User: How can an antibody fit a surface where acidic and basic side chains lie beside exposed hydrophobic ones and open backbone? The target is a KilA-N DNA-binding domain-containing protein from Pseudomonadaceae, possibly just one domain of it, and the binder is an antibody Fv.

Target sequence: MSTVDPITFAGTETLSLRQLDELNGLPKGTNFRWFKVCEADLVERVDYFLLPADEHQELIDRLKADGRIYPSTRHLLLLTRRGYQQLRQRSLS

Starting binder: VH: EVQLQQSGAELVRPGALVKLSCKASGFTFTKYIMHWVKQRPEQGLELIGWIVAKDGYTIYDPKFQDKASITADTSSNTAYLQLSSLTSEDTAVYYCARDGTKNNLYWGQGTTLTVSS VL: DIKMTQSPSSMSASLGESVTITCKASRDLLNEFSWYQQKPWKSPKTLIYYAKRLADGVPSRFSGSGSGQDYSLTISSLESDDTATYYCLQTYILLLTFGSGTKLELK

This is the structural model for those sequences.
Amino acid sequence: MSTVDPITFAGTETLSLRQLDELNGLPKGTNFRWFKVCEADLVERVDYFLLPADEHQELIDRLKADGRIYPSTRHLLLLTRRGYQQLRQRSLS
Amino acid sequence: EVQLQQSGAELVRPGALVKLSCKASGFTFTKYIMHWVKQRPEQGLELIGWIVAKDGYTIYDPKFQDKASITADTSSNTAYLQLSSLTSEDTAVYYCARDGTKNNLYWGQGTTLTVSS
Amino acid sequence: DIKMTQSPSSMSASLGESVTITCKASRDLLNEFSWYQQKPWKSPKTLIYYAKRLADGVPSRFSGSGSGQDYSLTISSLESDDTATYYCLQTYILLLTFGSGTKLELK
Repeated sequence: MSTVDPITFAGTETLSLRQLDELNGLPKGTNFRWFKVCEADLVERVDYFLLPADEHQELIDRLKADGRIYPSTRHLLLLTRRGYQQLRQRSLS
Repeated sequence: EVQLQQSGAELVRPGALVKLSCKASGFTFTKYIMHWVKQRPEQGLELIGWIVAKDGYTIYDPKFQDKASITADTSSNTAYLQLSSLTSEDTAVYYCARDGTKNNLYWGQGTTLTVSS
Repeated sequence: DIKMTQSPSSMSASLGESVTITCKASRDLLNEFSWYQQKPWKSPKTLIYYAKRLADGVPSRFSGSGSGQDYSLTISSLESDDTATYYCLQTYILLLTFGSGTKLELK
């Protein structure tokens, strides 16, 4: 049984890399590696948000405390539904 | 260098249709969002809407839903704003702006549209 | 939907003075906030992004402050070249909202 507690950002429900890895039963870092392969095909603020630590440290600290992101997170990467769908399509190729 | 080159000024009659263009250079066109913004002296700056150049996905401010149509052509790296059923309220300067990485917008030079009988 | 309340709507000041323009948002913007300068017949020019970061080529007499819902632009040591209209902009959501503008004139 798995449940997902999405992260709302910019009026949009998103999932962190940790949430995506755990939802799919994948090792830590799997969705990050897929993101890096697909990044050129993704649109920032539509498919994903990259939130710099120096501007979002309070949010990052809260999400670490809640366990929704990895403790090692420095810059926060959040995927929208559209972004995850594109990531998944690329990973099946 | 990021550049957005907008089409020239337009003088048009009420009821007509106009298509304004914004040609992009100096960046990967398909990676970014292009905004269109209307400016009238007494109304300030108003967002019309935006487009994902890669696939044509668009969102409009509700005020412009029935007025504007935003498109993009990836073969020419050009975004377009089409305005229909023109009235004097459409007389304005129209800007395109690329939504930048790290929230830094890059603006075109603007296109003046005058709707006159 | 994010409302931006900018004040004052206009101001006059003398060369060498400092002025402060304020902008209040209807919600926490998490510093996704910018200040723009627009001179007559020109497109807007970025002054400050991420609430406090000075854009390339902008003189250091411009500074941004604030966080959350309340943001300010301070222009110190005013020069004649600073005659312009200043706008705040929220970039937290893609349906961008601009402040109403502050017209700055030098006496």

Reply: It has to pair charges, cover nonpolar patches and satisfy polar groups all at once. The structures and outcomes here are all computed, so any statement about binding is a prediction from a model, not a measurement.

H: and L: mark the binder's heavy and light chains, and unprefixed residues belong to the target. Numbering is sequential along each chain, not by an antibody scheme. At the start, the heavy chain covers the loop around Val43 and Val46 and reaches Arg82. The light chain meets Phe9, Ala10, Glu55 and His56, and both chains contact Arg45. Each design is compared with the baseline, the best one so far.

User: What comes of swapping H:lysine 54 to arginine and L:threonine 91 to isoleucine?

Reply: The pair is computed to be favorable and becomes the baseline. In CDR-H2, H:Lys54 hydrogen-bonds to Gln86 and the Asp41 backbone, but sits near the like charge of Arg82. H:Arg54 instead packs on Asp41 and forms a salt bridge with it, though now near Arg90. In CDR-L3, L:Ile91 keeps threonine's backbone hydrogen bond to Arg45. Elsewhere, H:Tyr57 gains packing on Val46. The salt bridge plausibly helps, but neither swap is tested alone.

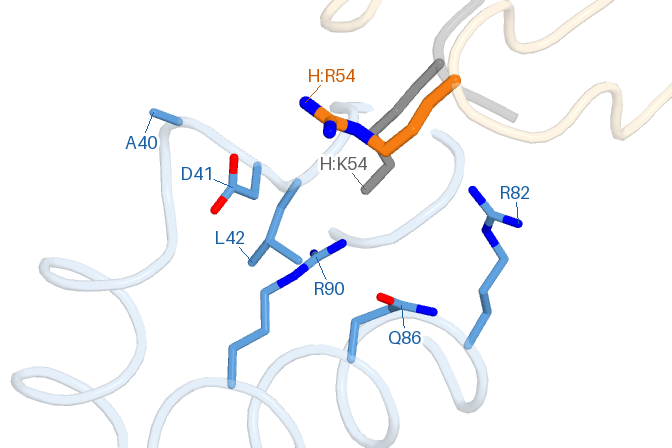
H:lysine 54 to arginine is shown near Asp41, Arg82, Gln86 and Arg90, with the old side chain gray, the new one orange and target residues blue. Here and below, any dashes link polar atoms that lie close in one sampled model; the discussion ignores those that don't recur across predictions.

User: What about L:tyrosine 50 to phenylalanine?

Reply: This swap is computed to be favorable, and it carries forward. In CDR-L2, L:Tyr50 packs on Pro52 and Glu55, whereas L:Phe50 packs on Glu55 and His56. H:Tyr57 adds contact with Arg82, while L:Glu32 loses contact with Phe9. The tyrosine hydroxyl has no hydrogen bond to the target, so removing it may let the ring settle against this helix at little cost.

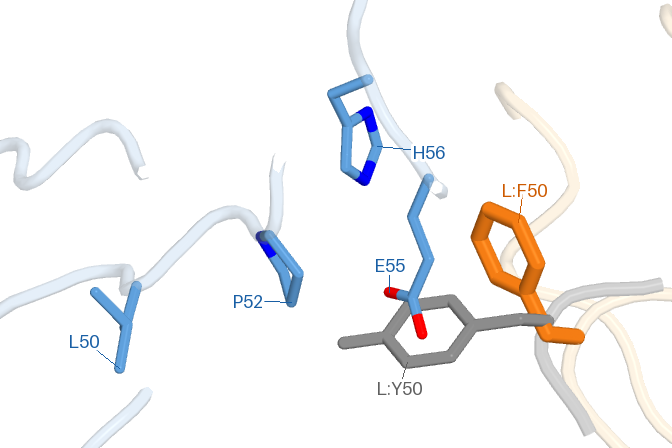
L:tyrosine 50 to phenylalanine appears with Pro52, Glu55 and His56.

User: And H:isoleucine 33 to tyrosine, L:tyrosine 92 to tryptophan and L:leucine 96 to isoleucine?

Reply: Together they are computed to be strongly unfavorable, so the baseline stays. In the baseline, H:Ile33 in CDR-H1 rests on Val43 and Val46. L:Tyr92 in CDR-L3 packs on Phe9 and Ala10 and hydrogen-bonds to the Ala10 backbone, while L:Leu96 only grazes Arg45. The new complex cannot be modeled reliably. Larger rings may crowd snug sites, but no single swap can be blamed.

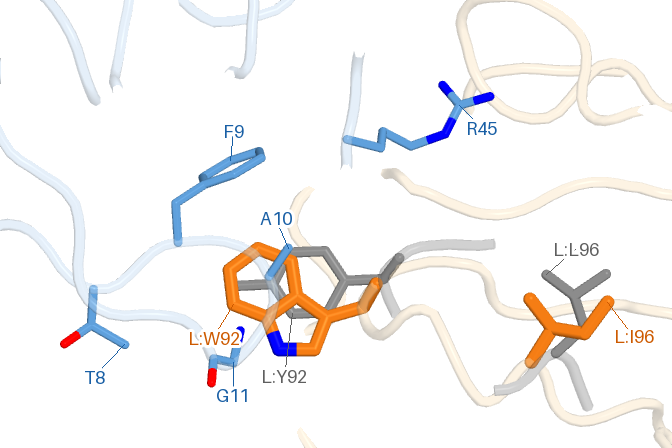
L:tyrosine 92 to tryptophan and L:leucine 96 to isoleucine are drawn with Phe9, Ala10, Gly11 and Arg45.

User: How does the design with H:asparagine 103 to histidine and L:isoleucine 93 to tyrosine fare?

Reply: It is computed to be favorable and takes over as the baseline. H:Asn103 in CDR-H3 has no consistent partner on the target, but H:His103 hydrogen-bonds to Glu55. In CDR-L3, L:Tyr93 extends isoleucine's packing from Ala10 to Gly11 as well. A flat ring can lie close to a loop of such small residues. Either new contact, or both, could account for the gain.

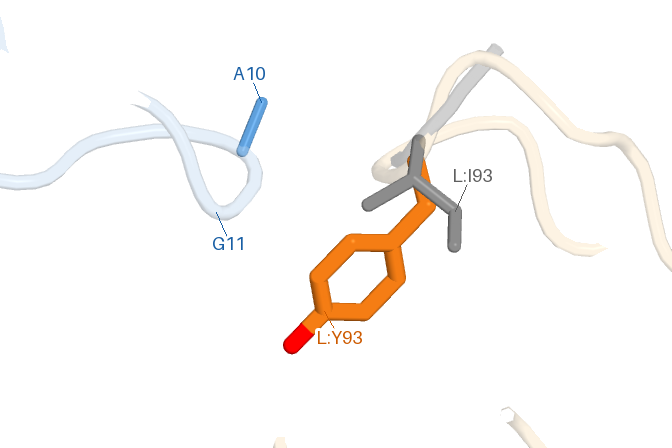
L:isoleucine 93 to tyrosine is shown beside Ala10 and Gly11.

User: What does L:arginine 53 to tyrosine do?

Reply: The swap is computed to be highly unfavorable and is dropped. L:Arg53 in CDR-L2 forms salt bridges with Asp54 and Glu55, hydrogen-bonds to the Asp54 backbone and packs on Glu55. Tyrosine only brushes these acids. H:Arg54 also loses its bridge to Asp41, and L:Glu32 its packing on His56. In this baseline, the tyrosine seems to remove strong polar contacts without supplying a substitute.

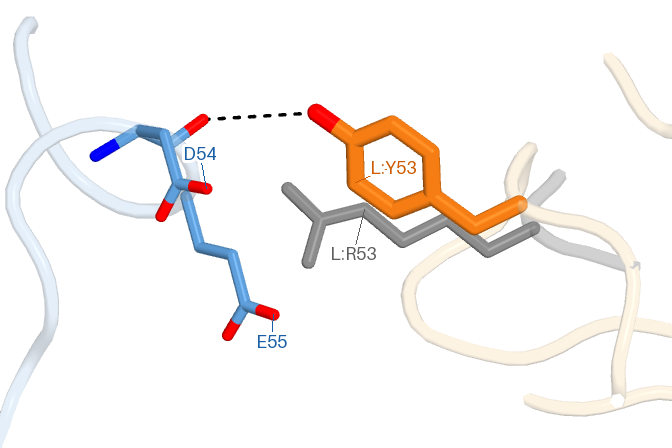
L:arginine 53 to tyrosine is pictured with Asp54 and Glu55.

User: And L:phenylalanine 50 to tyrosine with L:arginine 53 to lysine?

Reply: That combination is computed to be unfavorable, and neither swap is kept. L:Lys53 preserves the salt bridges but lacks the hydrogen bond to the Asp54 backbone. L:Tyr50 moves from His56 back toward Pro52, and H:His103 loses its bond to Glu55. The result agrees with the earlier preference for phenylalanine, so the lysine's share is uncertain.

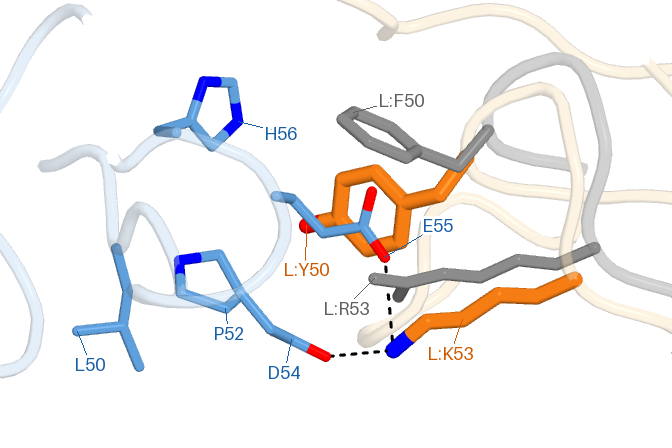
L:arginine 53 to lysine and L:phenylalanine 50 to tyrosine appear with Pro52, Asp54, Glu55 and His56.

User: What happens with H:aspartate 99 to glutamate?

Reply: It is computed to be neutral, so the baseline keeps aspartate. Either acid in CDR-H3 forms a salt bridge with Arg45. The longer glutamate also packs on it, and some small contacts appear elsewhere, but H:His103 loses its bond to Glu55. The site apparently accommodates an acid of either length.

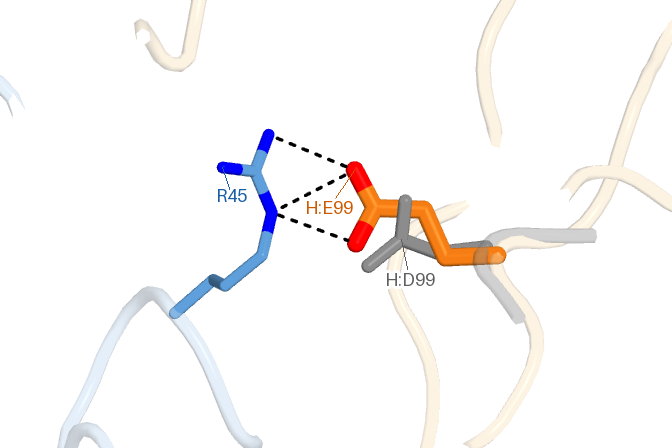
H:aspartate 99 to glutamate is shown next to Arg45.

User: What about H:tyrosine 57 to serine together with L:tyrosine 92 to glutamine?

Reply: This design is computed to be very unfavorable and is set aside. It removes the CDR-H2 ring lying on Val46 and Arg82, along with the CDR-L3 ring lying on Phe9 and Ala10. No dependable binding arrangement emerges. Smaller polar side chains probably cannot cover the same surface, though the two losses cannot be separated.

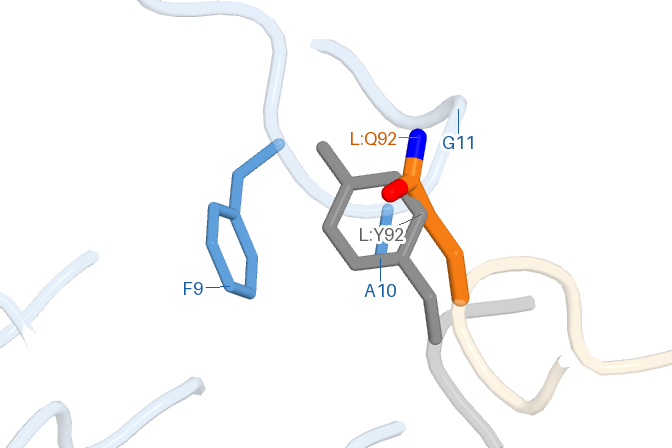
L:tyrosine 92 to glutamine is drawn with Phe9, Ala10 and Gly11.

User: How about L:glutamate 32 to tyrosine, L:arginine 53 to tyrosine and L:leucine 94 to glutamine?

Reply: The trio is computed to be favorable, and all three enter the baseline. In CDR-L1, L:Glu32 hydrogen-bonds to His56 but lies near the like charge of Glu55. L:Tyr32 keeps the bond, removes that repulsion and packs on Phe9 as well as His56. In CDR-L3, L:Gln94 replaces leucine's packing on Arg45 with a hydrogen bond to its backbone.

L:Tyr53, so costly alone, now hydrogen-bonds to Glu55, and its neighbor L:Lys52 forms a salt bridge there. These may compensate for the missing arginine, although the tyrosine could be merely tolerated. The gain comes despite H:His103 losing its bond to Glu55 and L:Phe50 leaving His56.

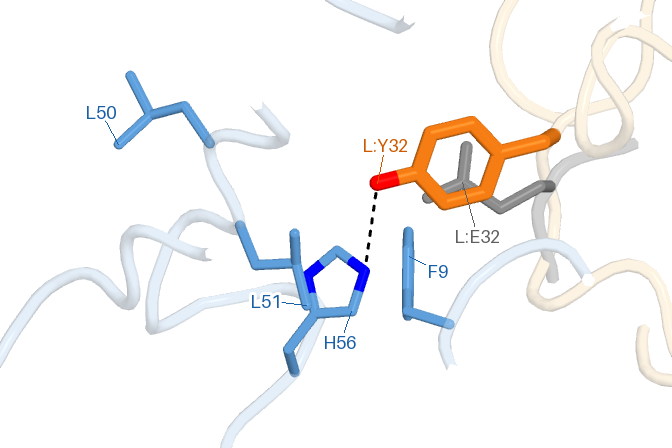
L:glutamate 32 to tyrosine is shown with Phe9, Leu50, Leu51 and His56.

User: What follows from H:lysine 31 to tryptophan, L:leucine 30 to tryptophan and L:tyrosine 92 to serine?

Reply: The set is computed to be strongly unfavorable, leaving the baseline unchanged. H:Lys31 in CDR-H1 hydrogen-bonds to the backbones of Glu39 and Leu42 and packs on Ala40, an arrangement a rigid indole is unlikely to reproduce. L:Leu30 in CDR-L1 and L:Tyr92 both rest on Phe9. With all three replaced, the model cannot place the binder with confidence, so the individual effects are unknown.

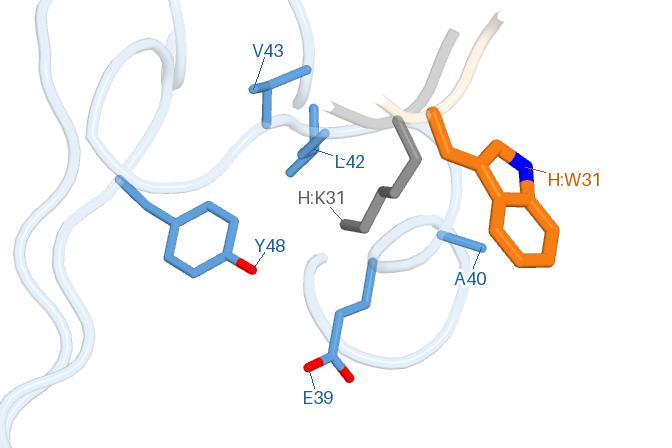
H:lysine 31 to tryptophan appears among Glu39, Ala40, Leu42, Val43 and Tyr48.

User: And L:leucine 30 to valine?

Reply: Its effect is computed to be negligible, and leucine stays. The shorter valine leaves Phe9 and only skims His56, while L:Lys52 loses its bridge to Glu55. Neither contact seems essential here, perhaps because L:Tyr32 and L:Tyr92 still cover Phe9 and L:Tyr53 still engages Glu55.

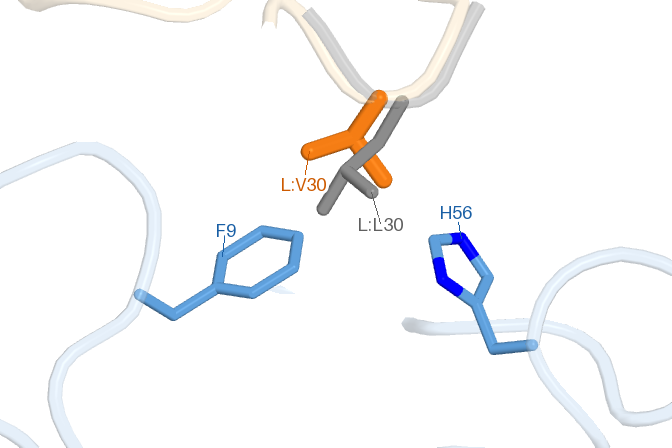
L:leucine 30 to valine is pictured with Phe9 and His56.

User: What does H:lysine 102 to asparagine change?

Reply: The design is computed to be about level with the baseline, which is retained. Neither side chain at this CDR-H3 position holds a lasting contact with the target, which probably explains the indifference.

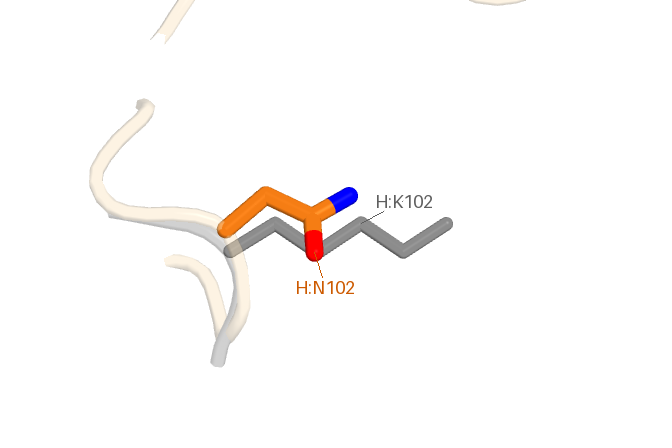
H:lysine 102 to asparagine is shown, with no target residue near enough to draw.

User: How do H:lysine 31 to arginine, L:leucine 30 to glutamate and L:tyrosine 32 to valine turn out?

Reply: They are computed to be highly unfavorable as a group, and none is kept. H:Arg31 still packs on Ala40 but loses lysine's backbone hydrogen bonds, despite having the same charge. L:Glu30 makes only glancing contacts, one with the acidic Glu55. L:Val32 gives up Phe9 and the bond to His56. The salt bridges to Asp41 and Glu55 vanish too, as does the L:Tyr53 hydrogen bond, so the damage appears spread over both chains.

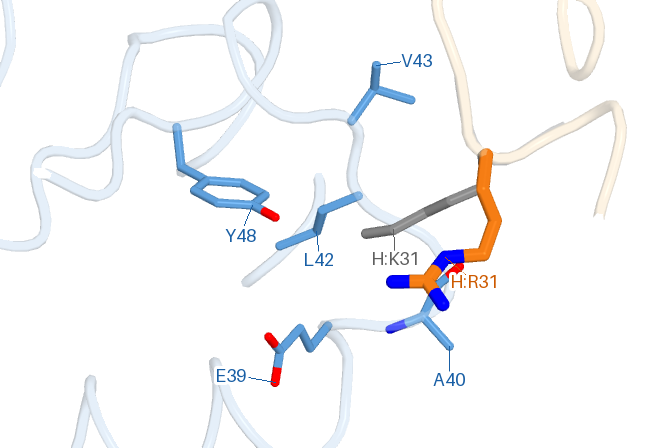
H:lysine 31 to arginine is drawn with Glu39, Ala40, Leu42, Val43 and Tyr48.

User: What about H:valine 52 to aspartate and L:tyrosine 32 to histidine?

Reply: This pairing is computed to be very unfavorable and is not adopted. L:His32 keeps tyrosine's contacts with Phe9 and His56. In CDR-H2, H:Asp52 gains a salt bridge with Arg82 but abandons valine's packing on Val43 and Val46. H:Ile33 also comes away from Arg45 and Val46, and H:Arg54 shifts toward Asp47 and Arg82. Putting a charge into this hydrophobic patch is the likelier cause, although that swap is not isolated.

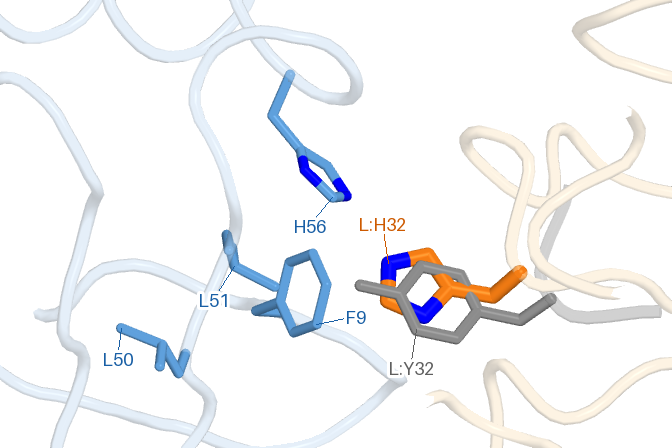
L:tyrosine 32 to histidine appears with Phe9, Leu50, Leu51 and His56.

User: And H:tyrosine 57 to lysine with L:tyrosine 53 to histidine?

Reply: These swaps are computed to be unfavorable, so both tyrosines remain. H:Lys57 still packs on Val46 and Arg82, and L:His53 still hydrogen-bonds to Glu55, so their direct contacts do not explain the drop. H:Arg54 trades Asp41 for Asp47 and approaches Arg82, while L:Lys52 loses its bridge to Glu55. Extra positive charge near Arg82 may contribute.

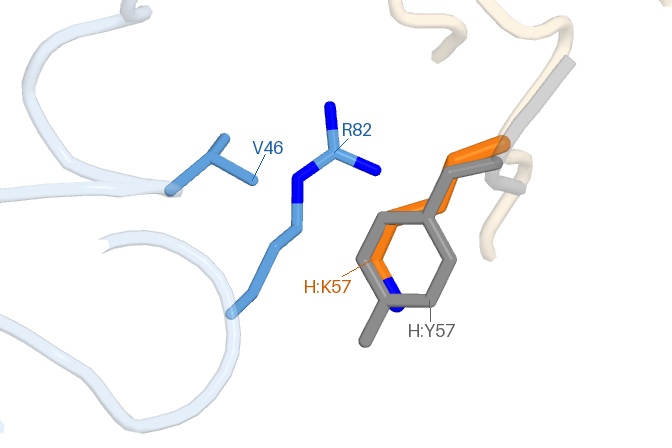
H:tyrosine 57 to lysine is shown against Val46 and Arg82.

User: Which design is best overall, and what does this target want?

Reply: The best is the current baseline, which carries H:Arg54, H:His103, L:Tyr32, L:Phe50, L:Tyr53, L:Ile91, L:Tyr93 and L:Gln94. It is computed to be far more favorable than the start, with a confidently modeled interface.

Final binder: VH: EVQLQQSGAELVRPGALVKLSCKASGFTFTKYIMHWVKQRPEQGLELIGWIVARDGYTIYDPKFQDKASITADTSSNTAYLQLSSLTSEDTAVYYCARDGTKHNLYWGQGTTLTVSS VL: DIKMTQSPSSMSASLGESVTITCKASRDLLNYFSWYQQKPWKSPKTLIYFAKYLADGVPSRFSGSGSGQDYSLTISSLESDDTATYYCLQIYYQLLTFGSGTKLELK

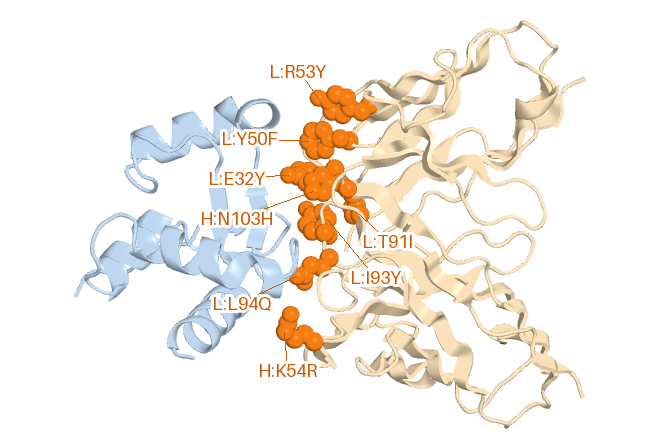
The whole final complex is shown with the target pale blue, the binder pale orange and the side chains that differ from the start as orange spheres.

On the heavy chain, the predictions favor hydrophobic cover over Val43 and Val46, supplied by H:Ile33, H:Trp50, H:Val52 and H:Tyr57. Around that patch, they favor H:Lys31 against the backbone of Glu39 and Leu42, H:Arg54 at Asp41, H:Asp55 at Arg82, and either acid at H:99 for Arg45.

On the light chain, they favor aromatic rings along Phe9, Ala10, Gly11 and His56, from L:Tyr32, L:Tyr92 and L:Tyr93. Glu55 suits packing from L:Phe50 and a positive or hydrogen-bonding partner nearby, while CDR-L3 supplies hydrogen bonds to Arg45. L:30 tolerates valine, and H:102 tolerates asparagine.

The predictions argue against removing L:Arg53 without other support for its acidic partners. They also caution against a charge at H:52 and against replacing H:Lys31, H:Tyr57 or L:Tyr92, though those warnings rest on combined swaps.